# Minibinder design review: NADPH-dependent 7-cyano-7-deazaguanine reductase

The target is NADPH-dependent 7-cyano-7-deazaguanine reductase from Trichormus variabilis.

Target sequence: MSNSSPETVSQPSQEVKYGEREIAEGQLITFPNPRVGRRYDINITLPEFTCKCPFSGYPDFATIYITYVPDERVVELKALKLYINSYRDRYISHEESANQILDDFVAACDPLEATVKADFTPRGNVHTVVEVKHRK

Starting binder sequence: GLTYKEYIIEAIKILIKDDKEDVRDLGSLIKKFKAEIEDLEKNGGDPDYLEETKIVRQQTKDRRAHSKVEIKELKVELKEYQNQ

The two are predicted to dock like this:
Amino acid sequence: MSNSSPETVSQPSQEVKYGEREIAEGQLITFPNPRVGRRYDINITLPEFTCKCPFSGYPDFATIYITYVPDERVVELKALKLYINSYRDRYISHEESANQILDDFVAACDPLEATVKADFTPRGNVHTVVEVKHRK
Amino acid sequence: GLTYKEYIIEAIKILIKDDKEDVRDLGSLIKKFKAEIEDLEKNGGDPDYLEETKIVRQQTKDRRAHSKVEIKELKVELKEYQNQ
Repeated sequence: MSNSSPETVSQPSQEVKYGEREIAEGQLITFPNPRVGRRYDINITLPEFTCKCPFSGYPDFATIYITYVPDERVVELKALKLYINSYRDRYISHEESANQILDDFVAACDPLEATVKADFTPRGNVHTVVEVKHRK
Repeated sequence: GLTYKEYIIEAIKILIKDDKEDVRDLGSLIKKFKAEIEDLEKNGGDPDYLEETKIVRQQTKDRRAHSKVEIKELKVELKEYQNQ
């Protein structure tokens, strides 16, 4: 799955320059929404989220669900995966990780609506799902 | 700066590198958890902590297996972009 929209694939073929440093640092990259004015949901599942528990240092694993209604911009999926990978060595709570992801996503593409749901693997017989929402 | 095709190729390469690091690092962590479980069983450690450590070890094994599958898929995708 290279892109969420067929029209987005053809638009990035324009000679736009991307920085190697931004790629390595996992910065979010966006493209113009091909159907500005049309209300539609984009649903993204990122099943390999990993961070480190700030108390134990053990890995926390989650599936991240991002649903958004784009305004002017849509998020490039390889950049999104790299951004999610950047949490691997980060000491961060379940609650903060979901909030940080939403904040960064909103900052990158300014969507009409966005939801981040972080579905963590159970620990101590507790299943934690953190859902954070944004509307502008 | 990179063109879009060059960007995608570089992004896939970094994703493969990340997954390879995961496979290595999670493998080491799985061994560490095994040793910790053996020590807790031998020395009569807290049974709740022992059970939690077993659960974490299994979750770590599952994540590692997922990373191995993703490496294979990313390598196929990389070749497709390189052959365009």

Every structure here is predicted, and every outcome comes from scoring the modelled interface rather than from measurement.

## The binder's N-terminal end and its contacts near target Glu48

The first candidate, L2K+R63Q, comes out about level with the starting sequence in the prediction. Binder Lys2 gives up leucine's backbone hydrogen bond with target Tyr18 and its contact with Glu20. Binder Gln63 still rests against target Phe61 but loses arginine's hydrogen bonds to target Thr50 and the Glu48 backbone. These bonds appear dispensable or offset elsewhere, and the start remains the parent sequence.

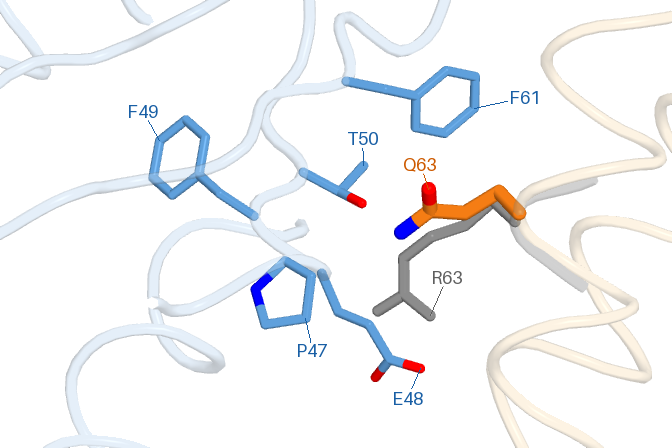
R63Q is shown with the old side chain in gray, the new one in orange, and target residues including Glu48, Thr50 and Phe61 in blue. Each close-up shows one of several predicted models, with close polar atoms joined by dashes; the discussion ignores those that don't recur across predictions.

G1L+Y4V is predicted to bind more weakly than the parent sequence. Binder Leu1 gains contact with target Lys17 and Tyr18. However, binder Tyr4 spans target Pro12, Tyr18 and Glu76, whereas valine engages Val16 instead. Losing the broad aromatic surface is a plausible cost, though the pair does not isolate it.

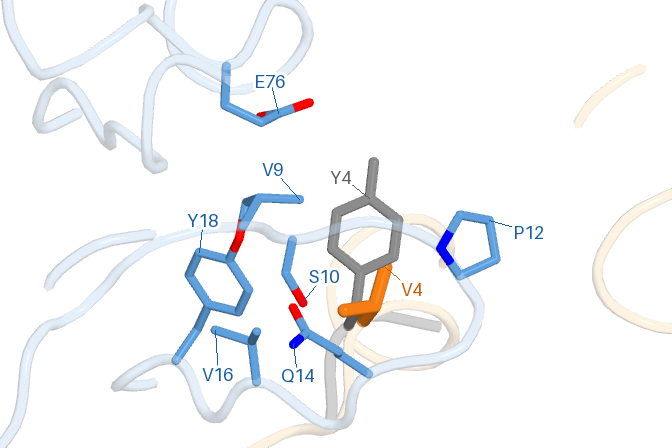
Y4V is shown with target Pro12, Val16, Tyr18 and Glu76.

With Y7L alone, the modelled interaction hardly changes. Binder Leu7 keeps tyrosine's contacts with target Tyr18, Ile23, Ile29 and Glu76, but cannot reproduce its hydrogen bonds to Glu76 and the Ala79 backbone. This suggests that covering the largely hydrophobic patch matters more than the hydroxyl does. The mutation is not carried forward.

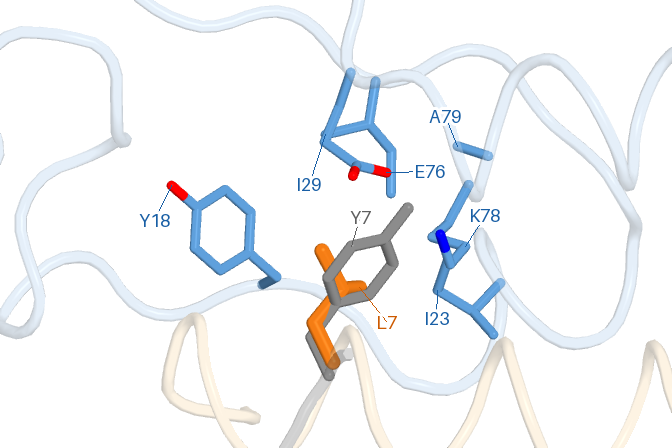
Y7L appears among target Tyr18, Ile23, Ile29, Glu76 and Ala79.

L2K+A11F comes out behind in the prediction. Binder Lys2 forms a salt bridge with target Glu20 but loses the backbone bond to Tyr18. Binder Phe11 reaches target Ile23, Lys78, Ala79 and Leu82, a surface alanine scarcely meets. Meanwhile, binder Tyr4 and Tyr7 both lose target Tyr18, so the bulky ring may gain its contacts by displacing its neighbours.

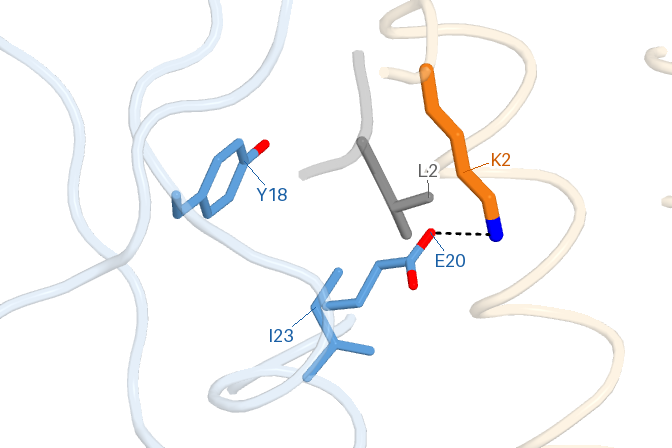
L2K is drawn beside target Tyr18, Glu20 and Ile23.

## Target Arg88 and the loops around Tyr58 and Arg123

The modelled interaction gets weaker with D22I+I55Y. On the binder's first helix, Ile22 still touches target Arg88 but lacks the charge for aspartate's salt bridge. On the second helix, Tyr55 only grazes target Thr121 and Pro122, adding little over isoleucine. The pair seems to trade a useful charge for unused bulk.

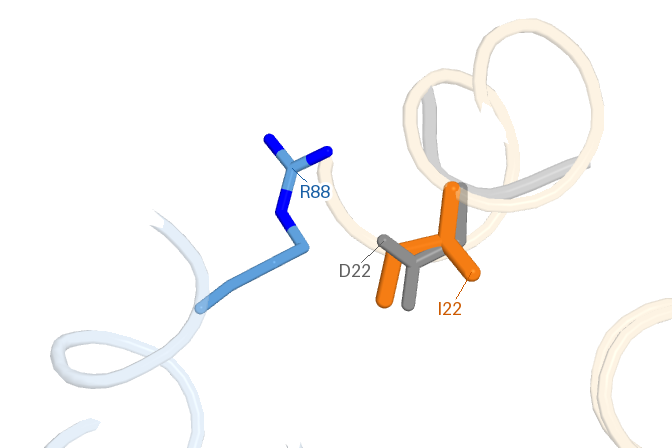
D22I is shown next to target Arg88.

F33Y+E52N scores about the same as the parent sequence and is set aside. Either aromatic ring at binder position 33 lies against target Tyr58. Binder Asn52 loses glutamate's contact with target Arg123 but preserves the hydrogen bond to the Gly124 backbone, which may explain the tolerance.

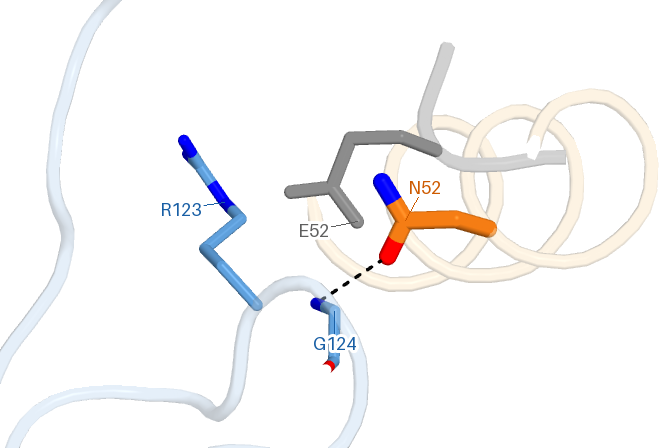
E52N appears with target Arg123 and Gly124.

Y49H+I55E is predicted to bind more tightly and becomes the parent sequence. Binder His49 loses tyrosine's hydrogen bond to target Tyr58. Where binder Ile55 hardly reaches target Pro122, Glu55 lies along Arg123 and hydrogen bonds to the Gly124 backbone. A carboxylate suits a loop that offers backbone donors beside a positive charge, so Glu55 is the likelier contributor, although neither mutation is tested alone.

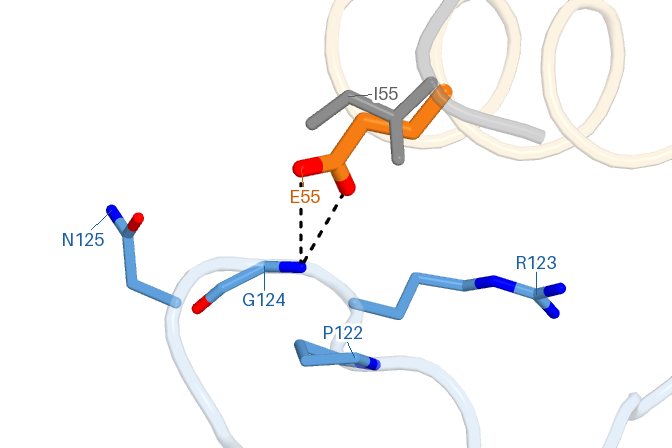
I55E is drawn with target Pro122, Arg123, Gly124 and Asn125.

## The target's Glu48 and Tyr18 patches and nearby loops

D18L+R63M is inferior to the new parent sequence by the score. Binder position 18 stays at the margin of target Leu82 and Arg88. Binder Met63 keeps contact with target Glu48 and Phe61 but drops arginine's hydrogen bonds to Thr50 and the Glu48 and Phe49 backbone. Binder Leu2 and Tyr4 also let go of target Tyr18, so the cost cannot be assigned to one site.

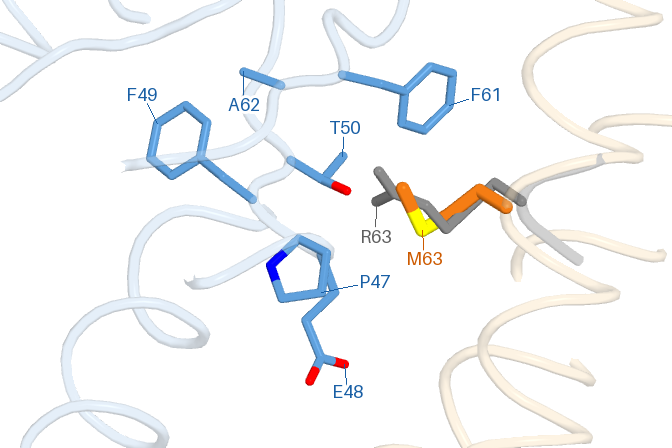
R63M is shown with target Glu48, Phe49, Thr50 and Phe61.

For Y4L+E55I, the prediction is weaker binding. Binder Leu4 retains tyrosine's contact with target Tyr18, though nearby binder Tyr7 loses its hydrogen bonds. Restoring binder Ile55 removes that position's hold on target Arg123 and Gly124. This supports a role for glutamate, with the caveat that Y4L may share the blame.

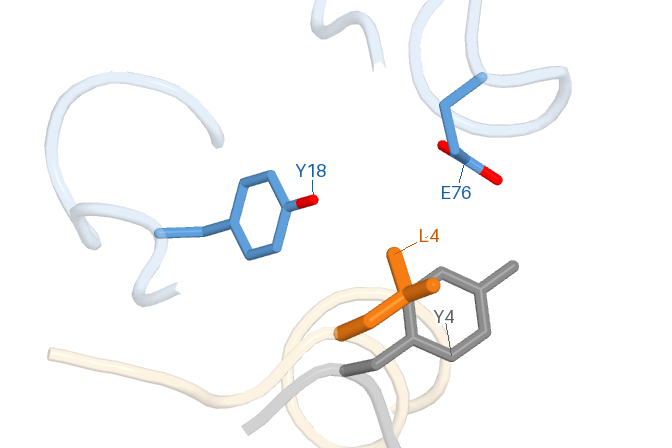
Y4L appears beside target Tyr18 and Glu76.

L2W+H66K leaves the modelled interaction essentially unchanged and is not retained. Binder Trp2 keeps the backbone bond with target Tyr18 and spreads beyond Glu20 onto Gly19 and Ile23. Binder Lys66 loses histidine's hydrogen bond to target Glu48 and hardly reaches it, despite the complementary charge. A gain and a loss may be cancelling.

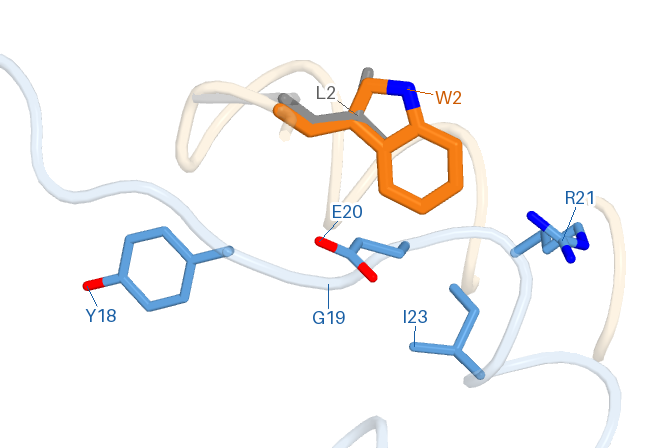
L2W is drawn with target Tyr18, Gly19, Glu20 and Ile23.

Y7I roughly ties with the parent sequence in the prediction, so tyrosine stays. Binder Ile7 holds target Tyr18 and Ile23 while giving up Ile29, Glu76 and the hydroxyl's hydrogen bonds. As with leucine, an aliphatic side chain appears sufficient here.

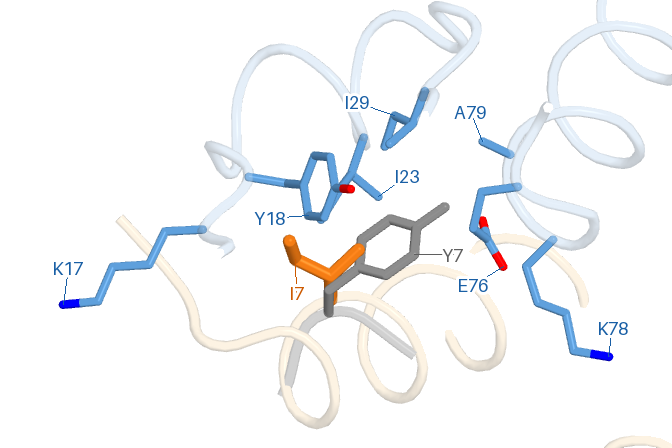
Y7I is shown among target Tyr18, Ile23, Ile29 and Glu76.

D18L+R63E comes out neither clearly ahead nor behind in the prediction and is not kept. Binder Leu18 gains contact with target Asn85 and a backbone hydrogen bond to Arg88. Binder Glu63 stays against target Phe61, but replaces arginine's hydrogen bonds with a negative charge close to Glu48. The contacts do not readily explain why this fares better than D18L+R63M.

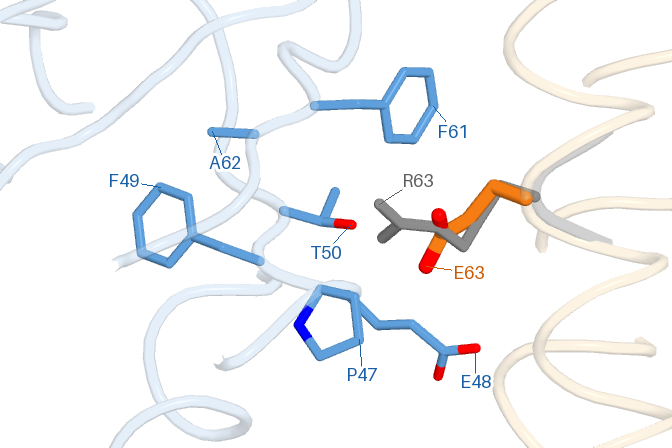
R63E appears with target Glu48, Phe49, Thr50 and Phe61.

Y7I+Q59S falls behind the parent sequence in the prediction. Binder Ile7 now touches only target Ile23. Binder Gln59 reaches from target Phe61 to Thr121 and hydrogen bonds to Arg123 and the Pro122 backbone, whereas serine keeps only Phe61. Because Y7I alone is neutral, the shortened side chain at 59 is the probable cause, perhaps compounded by the pairing.

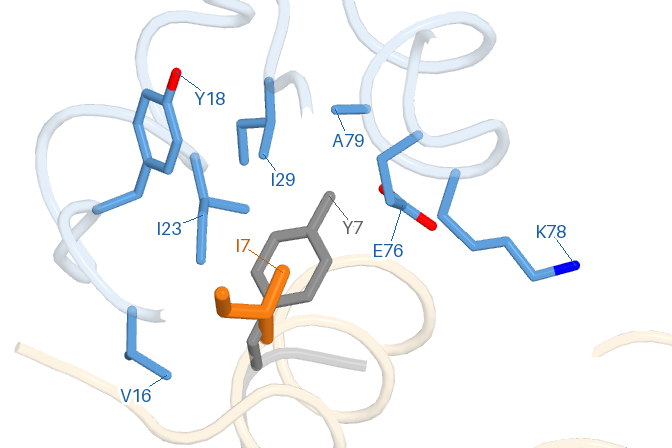
Y7I is drawn with target Val16, Tyr18, Ile23 and Ile29.

With D22R+R63M, predicted binding stays about the same, and the parent sequence stands. Binder Arg22 turns the salt bridge with target Arg88 into a meeting of like charges, but it also hydrogen bonds to target Thr50, a partner that binder Met63 gives up. One helix may thus be supplying a bond lost from the other.

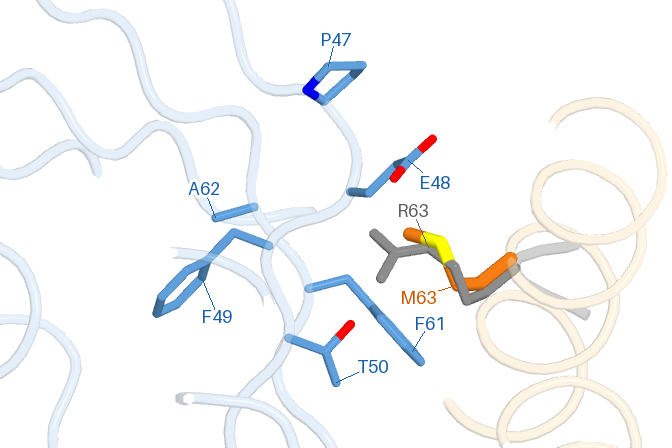
R63M is shown beside target Pro47, Glu48, Thr50 and Phe61.

## The target helix bearing Lys78 and Leu82

I12T is slightly superior by the score and is carried into the parent sequence. Binder Ile12 leans on target Lys78, while the smaller threonine only brushes it, and binder Tyr7 and Tyr81 pick up contact with that lysine. Less hydrophobic bulk may let the flexible, charged side chain settle more favorably.

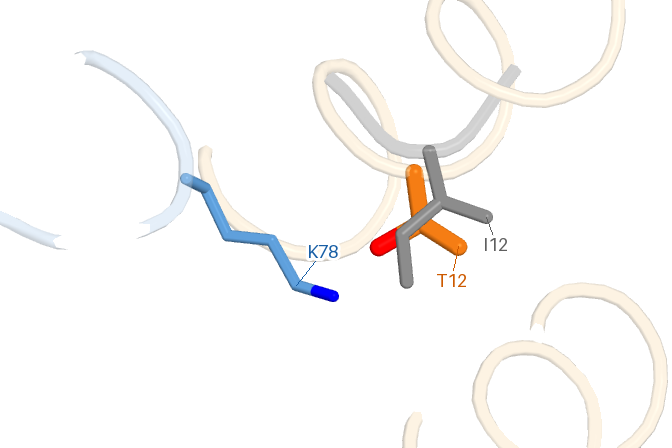
I12T appears next to target Lys78.

I8Q+I14L comes out slightly ahead of that parent sequence in the prediction, and both mutations are kept. Binder Gln8 replaces isoleucine's nonpolar contact with a hydrogen bond to target Lys78, a natural role for an amide facing an amine. Binder Leu14 touches target Ile23 and Leu82, just as isoleucine does. The gain could reflect the new bond, a better hydrophobic fit, or both.

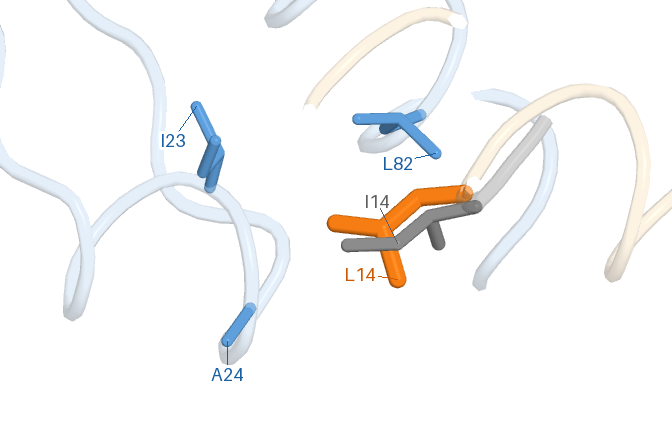
I14L is drawn with target Ile23, Ala24 and Leu82.

## The whole interface

The best design carries I8Q+I12T+I14L+Y49H+I55E. It comes out far ahead of the start in the prediction, and its interface is modelled with confidence.

Final binder sequence: GLTYKEYQIEATKLLIKDDKEDVRDLGSLIKKFKAEIEDLEKNGGDPDHLEETKEVRQQTKDRRAHSKVEIKELKVELKEYQNQ

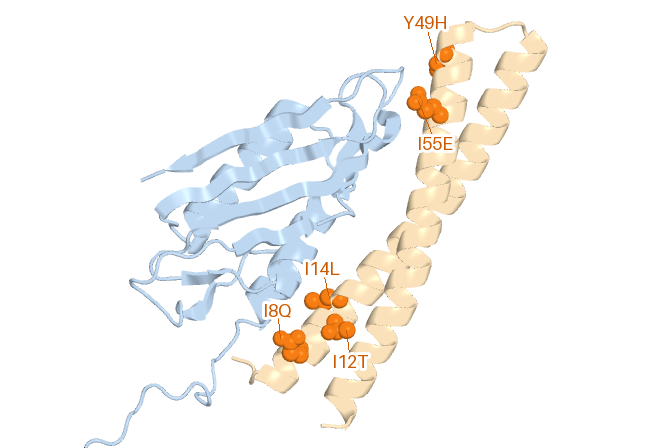
The final complex shows the target in pale blue and the binder in pale orange, with side chains that differ from the start as orange spheres.

The predictions favor a hydrophobic face on the binder's first helix, with Tyr4, Tyr7, Leu14 and Leu15 covering target Tyr18, Ile23, Ile29 and Leu82. Binder position 7 also accepts leucine or isoleucine. Beside target Lys78, the favored residues are polar: threonine at binder position 12 and, less certainly, glutamine at 8. Binder Asp22, Glu70 and Glu77 form salt bridges with target Arg88, Lys81 and Lys78 respectively, though Glu70 and Glu77 are never varied.

On the second helix, the predictions favor polar side chains long enough to reach the target loop from Thr121 to Gly124, as binder Glu55 and Gln59 do. Binder Arg63 and His66 hydrogen bond around target Glu48, yet each can be replaced in some pairing without a net predicted cost.

The changes to avoid are shortening binder Gln59 to serine, putting isoleucine or tyrosine at 55, shrinking Tyr4, placing a large ring at 11 and making position 22 hydrophobic. Each warning rests on paired mutations, and the one about Gln59 is best supported because its partner is neutral alone.